Scientist: The target is an SCP2 domain-containing protein from an Acidimicrobiaceae bacterium: MHSYRWYPPFLAGPGYRGWVSIYPFLSPSWIEQARAIHDEYKDRVDQPAESLRMNVTVTGAPFTDDLVLGHIDTTNGSVVPDDGHIDGPDVSVTLPYGLARQLLVEPLPENVMIAFMTGEIEVQGDITLMMSLQDLEASPEQQALAEEVVARLMAITE

The starting nanobody, numbered sequentially rather than by an antibody scheme, is: QVQLQESGGGLVQAGGSLRLSCAASGSTSRIYVVGWYRQAPGKQRELVAVIGSLSTKYADSVKGRFTISRDNAKNTVYLQMDSLRPEDTAVYYCNAVAFKRKVEEYWGQGTQVTVSS

Predicted structure:
């Protein structure tokens, strides 16, 4: 099943005009497009301060009856999720789909910490490493790039 | 470094009210989340309420009776406790979570709340 969203020319962001394909958040097609979007910025986006190999498990995704399994591995210079779990992660997290989608829209450190304190995010390992994906000391230019990436991701998210 | 000082505890009759304060000092600009926990004798410490910049969460046992709020100008978080019950008797602890490159937790020394029947 393939879905589309209309973007009028005067309201469309970079690279999006007219009918645009959209995908369920974290579906295999969504991940493929998210990686392509991030690849456009990889020469302009600063690398994370610390290396992180994190497994992610998402529960309750509407497009499958199974758990959604993914990982983030910054040792290859990428902060973008990829499919499946890897062996020997530094940290493993489990969270519900709705929370994962909210964190895409508003990736505020306090929302992550509140979810951890209330038990909505389950963490095996050092939560400090999970939080390292957020750069609170980012320059205004890096912050603007991050916001642009988020906007493009939202444009393709069902 | 952040130092947390609780105040406002004491003895109160059931049905009464108390307001706890948690005053933060030191390098407080990086505090993202402040929570109140409590520990009754023989029980594990439990989360009571938590506040971020725009959101709050409460334990089910205190919803509708307790209100957490923040005064950023004073670096102080409050827990207004209304309709108190004997089962609210506990030591209440303030917890602040700061994040820059590491998650750092800070705890107050605790303040006793005793609710008599």
């Amino acid at each position: 099943m393939h879905s589309y969203r209309w973007y009028p020319p005067f309201l469309a962001g970079p690279g999006y005009r007219g009918w645009v394909s959209i995908y369920p958040f974290l579906s295999p097609s969504w991940i493929e497009q998210a990686r392509a979007i991030h690849d456009e910025y990889k020469d302009r986006v600063d690398q994370p301060a610390e290396s992180l190999r994190m497994n992610v498990t998402v529960t309750g995704a509407p497009f499958t009856d199974d758990l959604v399994l993914g990982h983030i591995d910054t040792t290859n210079g990428s902060v973008v999720p990829d499919d499946g779990h890897i062996d020997g992660p530094d940290v493993s997290v489990t969270l519900p789909y709705g929370l994962a989608r909210q964190l895409l829209v508003e990736p505020l450190p306090e929302n992550v910490m509140i979810a951890f304190m209330t038990g909505e995010i389950e963490v095996q390992g050092d939560i400090t490493l999970m939080m390292s994906l957020q750069d609170l000391e980012a320059s205004p230019e890096q912050q603007a790039l991050a916001e642009e990436v988020v906007a493009r991701l939202m444009a393709i998210t069902e | 470094q952040v130092q947390l000082q609780e105040s406002g505890g004491g003895l109160v009759q059931a049905g009464g009210s108390l307001r706890l304060s948690c005053a933060a000092s030191g390098s407080t600009s990086r505090i993202y989340v402040v929570g109140w926990y409590r520990q009754a004798p023989g029980k594990q410490r439990e989360l009571v309420a938590v506040i971020g910049s725009l959101s709050t969460k409460y334990a089910d046992s205190v919803k509708g009776r307790f209100t957490i709020s923040r005064d950023n100008a004073k670096n102080t978080v409050y827990l207004q406790m209304d309709s108190l019950r004997p089962e609210d008797t506990a030591v209440y602890y303030c917890n602040a979570v700061a994040f820059k490159r590491k998650v750092e937790e800070y705890w107050g020394q605790g303040t006793q709340v005793t609710v008599s029947s």

Where do they meet?

Colleague: On a largely helical surface. The nanobody's Val33, Tyr37, Leu47 and Val50 cover a hydrophobic patch formed by the target's Ile114 and Met117, while CDR3 reaches the target's Met113, Met131 and Leu136. The target's acidic Glu110, Glu120 and Glu137 also make contact. All structures and binding outcomes here are computed predictions, not assay measurements.

Scientist: With that nanobody as the template, what do Gly52Phe, Ser53Arg, Ser55Ala and Phe99Tyr do together?

Colleague: They are predicted to diminish binding. In the template, Ser53 hydrogen-bonds to the target's Glu110, and Phe99 rests against its Met131 and Leu136. The new design has no reliable placement, so its contacts are unknown and no single mutation can be blamed.

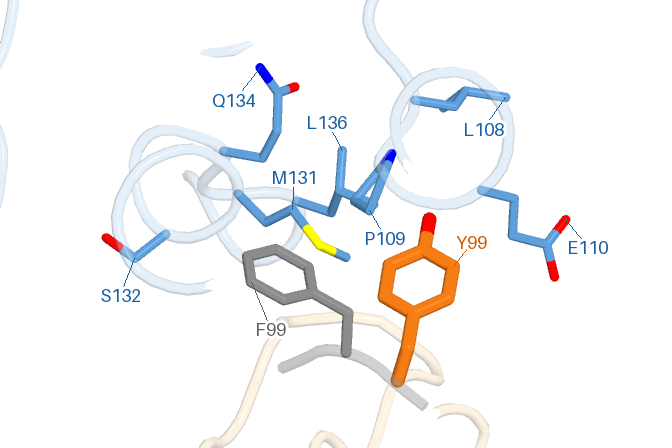
Phe99Tyr near the target's Pro109, Met131 and Leu136, with the old side chain gray, the new one orange and target residues blue. The close-ups each come from a single predicted structure, whose polar contacts are dashed; only those that persist from model to model count as bonds in the text.

Scientist: What about Val103Leu alone?

Colleague: That is a predicted loss. Val103 sits against the target's Met113 and Ile127, with a backbone hydrogen bond to its Thr128. Leucine leaves the docking uncertain. It is also hydrophobic, so its longer shape may be the difficulty.

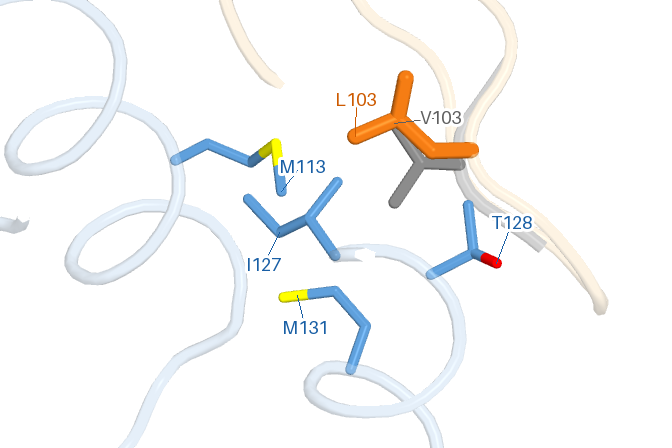
Val103Leu beside the target's Met113, Ile127 and Thr128.

Scientist: And Gly52Met, in CDR2?

Colleague: It is predicted to diminish binding sharply. Gly52 only grazes the target's Glu110 and Ile114, and with methionine no convincing complex emerges. Light contact need not mean spare room: glycine may let the loop lie close to the helix.

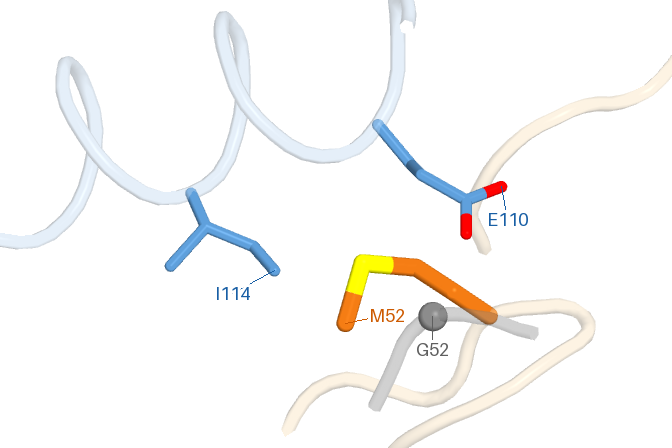
Gly52Met near the target's Glu110 and Ile114.

Scientist: Suppose we combine Tyr32Phe, Val33Ile, Val97Arg and Phe99Thr.

Colleague: The result is a predicted loss, with no dependable binding geometry. All four original residues touch the target, including Val33 at its Ile114 and Met117, and Val97 at its Met113. Putting arginine's charge beside that methionine could be costly, but the mutations' effects cannot be separated.

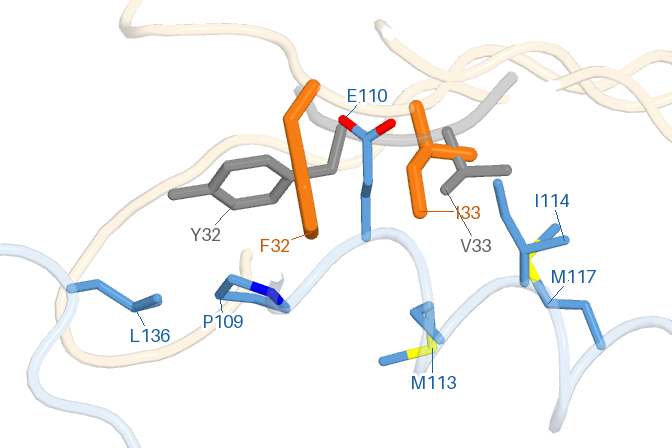
Val33Ile and Tyr32Phe near the target's Glu110, Ile114, Met117 and Leu136.

Scientist: How does Phe99Leu fare?

Colleague: Predicted binding is about the same, so the template stays. Leucine trades the target's Met131 and Leu136 for its Pro109. The nanobody also loses Tyr32's contact with Leu136 and Val103's hydrogen bond to Thr128. Apparently another sizeable hydrophobic residue can serve at 99.

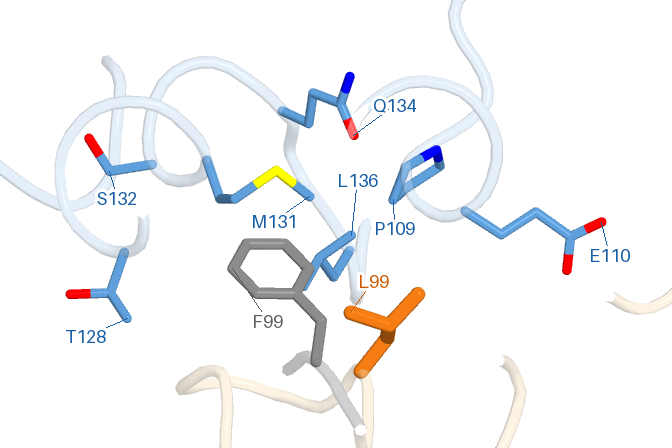
Phe99Leu among the target's Pro109, Met131 and Leu136.

Scientist: What happens with Val50Tyr, Gly52His, Lys100Tyr and Lys102Asn?

Colleague: There is a large predicted loss, and the nanobody's position becomes uncertain. Bulky rings replace both Gly52 and Val50, which lies on the target's Ile114 and Met117. Lys100 also gives up the charge that pairs with the target's Glu137. Crowding and lost attraction are both plausible.

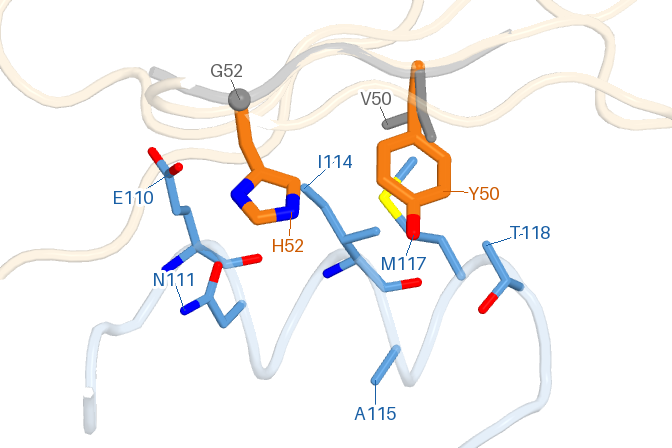
Gly52His and Val50Tyr, overlaid on the template's pose, near the target's Glu110, Ile114 and Met117.

Scientist: And Tyr32Ile, Gly52Pro, Leu54Arg and Asn95Asp?

Colleague: Predicted binding is essentially unchanged, and none is kept. Arg54 forms a salt bridge with the target's Glu106, and Ile32 swaps the target's Leu136 for Pro109, but the backbone hydrogen bonds from the nanobody's Ser53 and Val103 disappear. These changes may cancel. Pro52 skims the target as glycine does, so this compact ring is tolerated, at least in this combination.

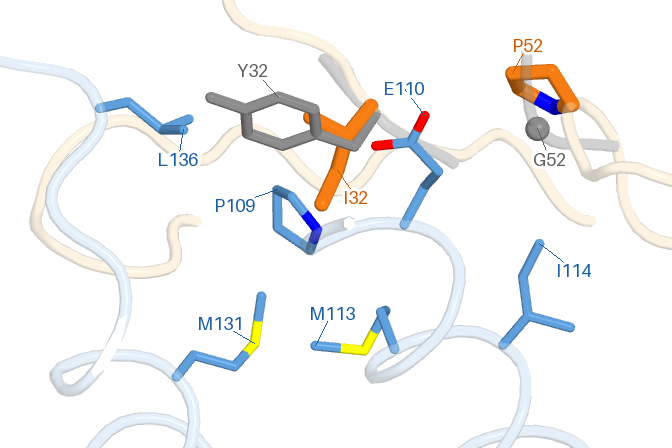
Tyr32Ile and Gly52Pro near the target's Pro109, Glu110 and Ile114.

Scientist: What does Ser55Trp do?

Colleague: It is predicted to boost binding and becomes the template. Serine merely brushes the surface, whereas tryptophan nestles against the target's Leu99, Gln102, Leu103, Asn111 and Ile114 and hydrogen-bonds to its Glu106. A broad ring with an NH donor seems well suited to this partly polar spot. The nanobody's Leu54 also settles against the target's Glu106 and Leu108, although Val103 loses its hydrogen bond.

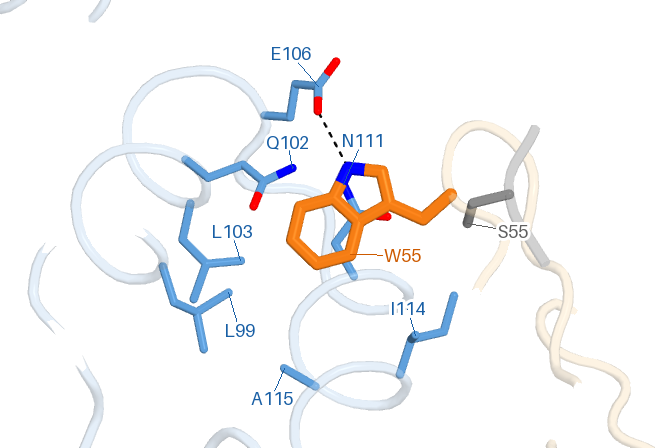
Ser55Trp among the target's Leu99, Gln102, Leu103, Glu106, Asn111 and Ile114.

Scientist: On that template, what about Lys100Thr?

Colleague: It gives a predicted loss. Lys100 now only just reaches the target's Glu137, and threonine instead grazes its Leu136. Removing a positive charge near a glutamate may matter, but such faint contacts explain little.

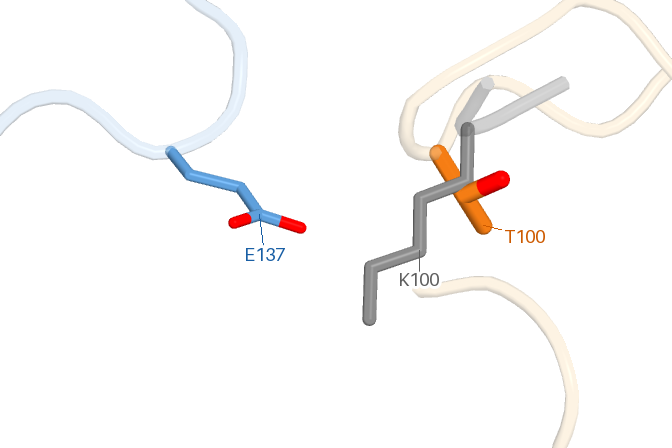
Lys100Thr near the target's Glu137.

Scientist: How about Ile51Leu, Gly52Ser, Leu54Phe and Phe99Val?

Colleague: Together they are predicted to diminish binding greatly, leaving no trustworthy complex. Leu54 lies against the target's Glu106 and Leu108, and Phe99 spans its Pro109, Glu110, Met131 and Leu136. Valine may be too short for that role, and serine may crowd position 52, but neither is isolated here.

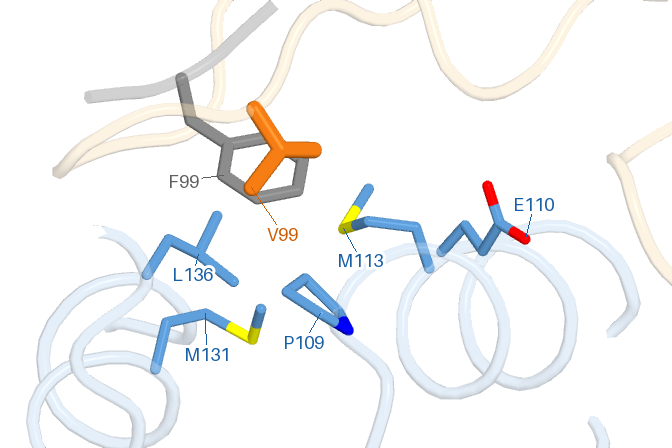
Phe99Val near the target's Pro109, Met131 and Leu136.

Scientist: And Tyr32Arg, in CDR1?

Colleague: That brings a predicted gain and joins Trp55 in the template. Tyrosine has only a glancing contact with the target's Glu110 by now, while arginine lies firmly against it. The opposite charges probably help, although no salt bridge is modelled.

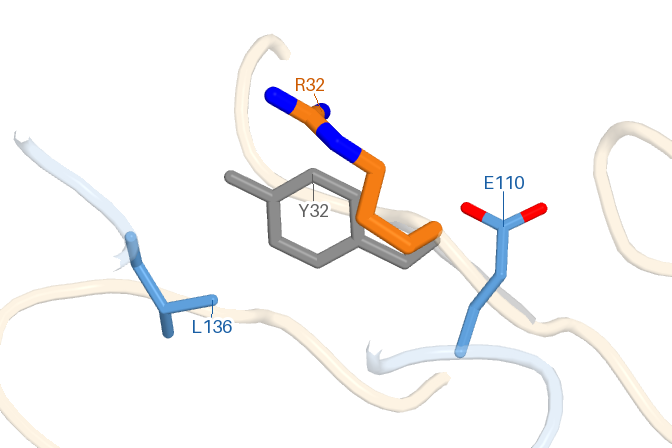
Tyr32Arg near the target's Glu110 and Leu136.

Scientist: What follows from Phe99Asn?

Colleague: A large predicted loss. Phe99 here contacts the target's Pro109, Glu110, Met113, Met131 and Leu136, a mostly hydrophobic group, and with asparagine the nanobody finds no reliable fit. Since leucine is tolerated on the starting template, nonpolar bulk probably matters more than aromaticity.

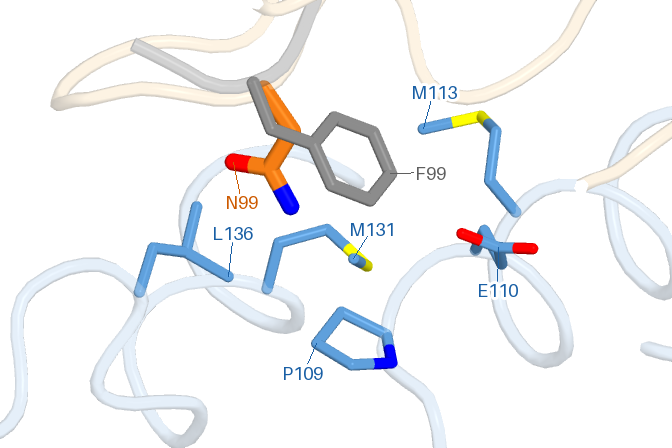
Phe99Asn, overlaid on the template's pose, among the target's Pro109, Met113, Met131 and Leu136.

Scientist: What about Gly52Tyr?

Colleague: Tyrosine is predicted to diminish binding severely. As with methionine, glycine's light contact with the target's Glu110 and Ile114 gives way to an uncertain complex. There seems to be no room for a projecting side chain.

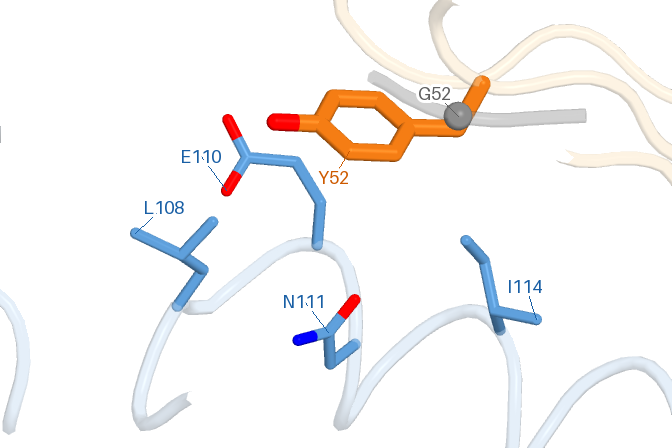
Gly52Tyr near the target's Leu108, Glu110, Asn111 and Ile114.

Scientist: And Lys102Arg?

Colleague: Predicted binding hardly moves, so lysine stays. It has no consistent target contact in this template, and arginine only brushes the target's Thr128. The mutation preserves the charge at what looks like a peripheral position.

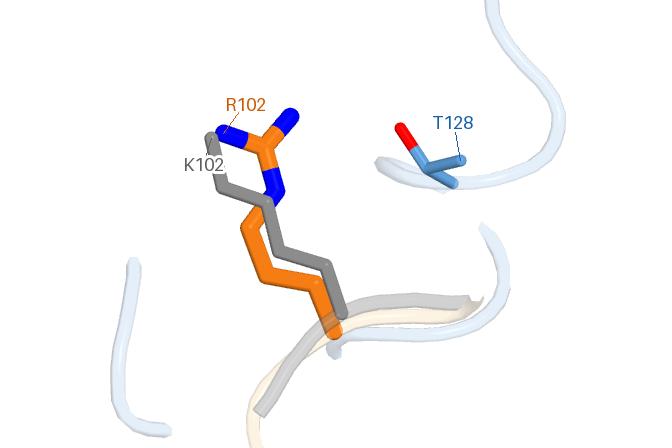
Lys102Arg beside the target's Thr128.

Scientist: Take Ser53Asp, Leu54Ala, Lys57Arg and Asn95Phe together.

Colleague: They amount to a predicted loss. Asp53 replaces serine's hydrogen bonds to the target's Glu110 with a nearby like charge, and Ala54 largely lets go of the target's Glu106 and Leu108. Those costs may outweigh the additions: the nanobody's Arg57 and Arg30 form salt bridges with the target's Glu120 and Glu137 respectively, and Phe95 meets its Met117.

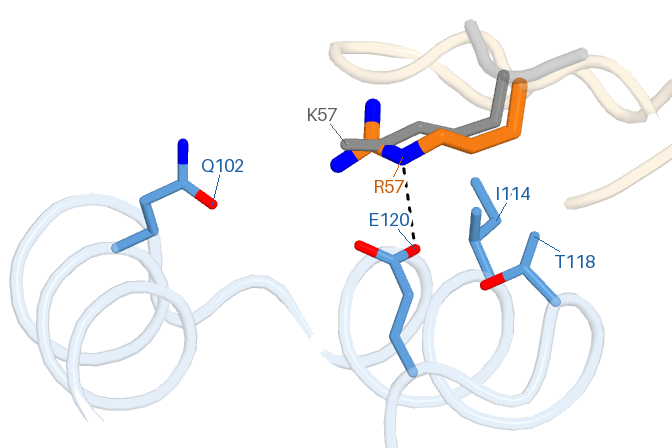
Lys57Arg near the target's Ile114, Thr118 and Glu120.

Scientist: What about Val34Thr, Ser53Arg, Lys100Thr and Arg101Lys?

Colleague: This design is predicted to boost binding, and all four mutations enter the template. Arg53 exchanges serine's hydrogen bonds for a salt bridge to the target's Glu110 and also leans on its Leu108. Lys101 makes a backbone hydrogen bond to the target's Glu137, which arginine only grazes. Thr34 has no consistent target contact, and Thr100 only faint ones.

Arg53 is an appealing explanation, but it is never tested alone and also appears in the first design, a predicted loss. Lys100Thr alone is a predicted loss on an earlier template, so the credit belongs to the combination.

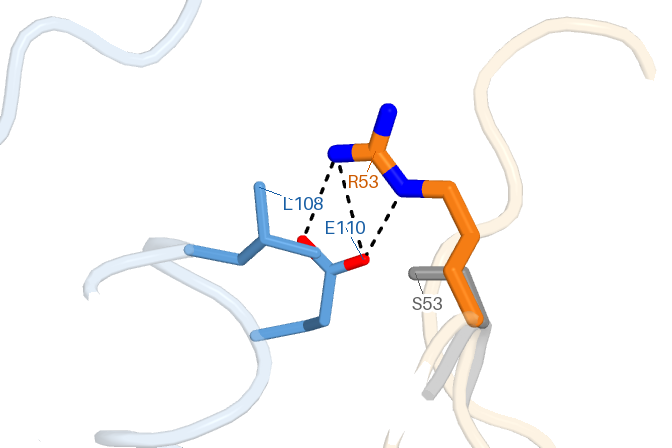
Ser53Arg beside the target's Leu108 and Glu110.

Scientist: How do Arg32Gly, Trp55Tyr, Thr100Pro and Lys101Pro fare?

Colleague: They produce a large predicted loss, with no credible docking. The design removes Arg32 from beside the target's Glu110, shrinks the ring that reaches its Leu99 and Leu103, and puts adjacent prolines where CDR3 meets its Glu137. Proline restricts the backbone and lacks an amide hydrogen to donate. Any of these could contribute.

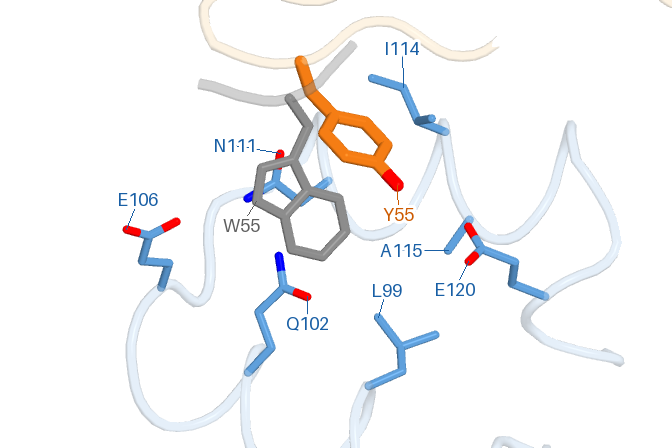
Trp55Tyr near the target's Leu99, Gln102, Glu106 and Ile114.

Scientist: And Gly52Ala?

Colleague: It is predicted to diminish binding markedly. Glycine just skims the target's Ile114, while alanine presses against its Glu110, and the nanobody's Arg53 loses both its Glu110 salt bridge and its Leu108 contact. Phe99 picks up the target's Met113, evidently without compensating. In this template, even a methyl group seems enough to disturb the loop.

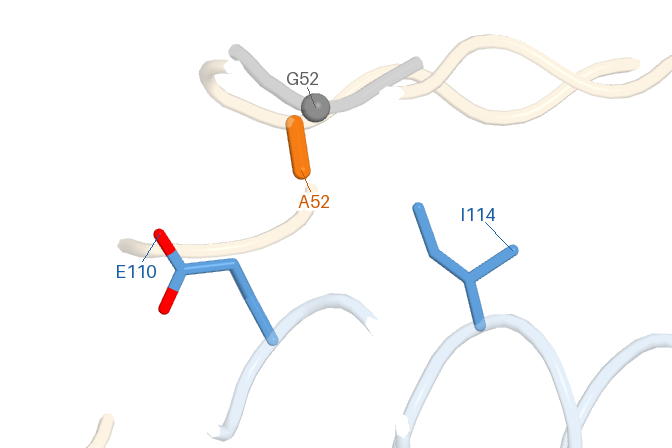
Gly52Ala near the target's Glu110 and Ile114.

Scientist: Which design is best overall?

Colleague: The one carrying Tyr32Arg, Val34Thr, Ser53Arg, Ser55Trp, Lys100Thr and Arg101Lys, a large predicted gain over the start with a confidently modelled interface. Its sequence is: QVQLQESGGGLVQAGGSLRLSCAASGSTSRIRVTGWYRQAPGKQRELVAVIGRLWTKYADSVKGRFTISRDNAKNTVYLQMDSLRPEDTAVYYCNAVAFTKKVEEYWGQGTQVTVSS

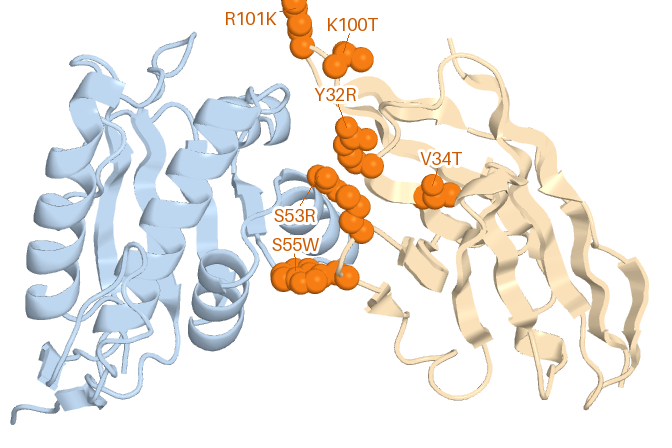
The final complex, with the target pale blue, the nanobody pale orange and side chains that differ from the start as orange spheres.

Scientist: So what does this target want from a binder?

Colleague: The predictions favor a hydrophobic center with positive charges around it. The nanobody's Val33, Tyr37, Leu47 and Val50 cover the target's Ile114 and Met117 patch, and Val103 meets its Met113 and Met131. Position 55 favors tryptophan, reaching the target's Leu99 and Leu103 while hydrogen-bonding to its Glu106, with the nanobody's Leu54 alongside. Position 99 favors a sizeable hydrophobic residue, phenylalanine or leucine. Around these, the nanobody's Arg32 and Arg53 face the target's Glu110, Lys57 pairs with its Glu120, and Arg30 and the Lys101 backbone meet its Glu137.

The predictions argue against a small polar residue at 99, leucine at 103 and, less certainly, a negative charge at 53. Above all, they favor keeping glycine at 52: proline is tolerated in one combination, but alanine, methionine and tyrosine each bring a large predicted loss.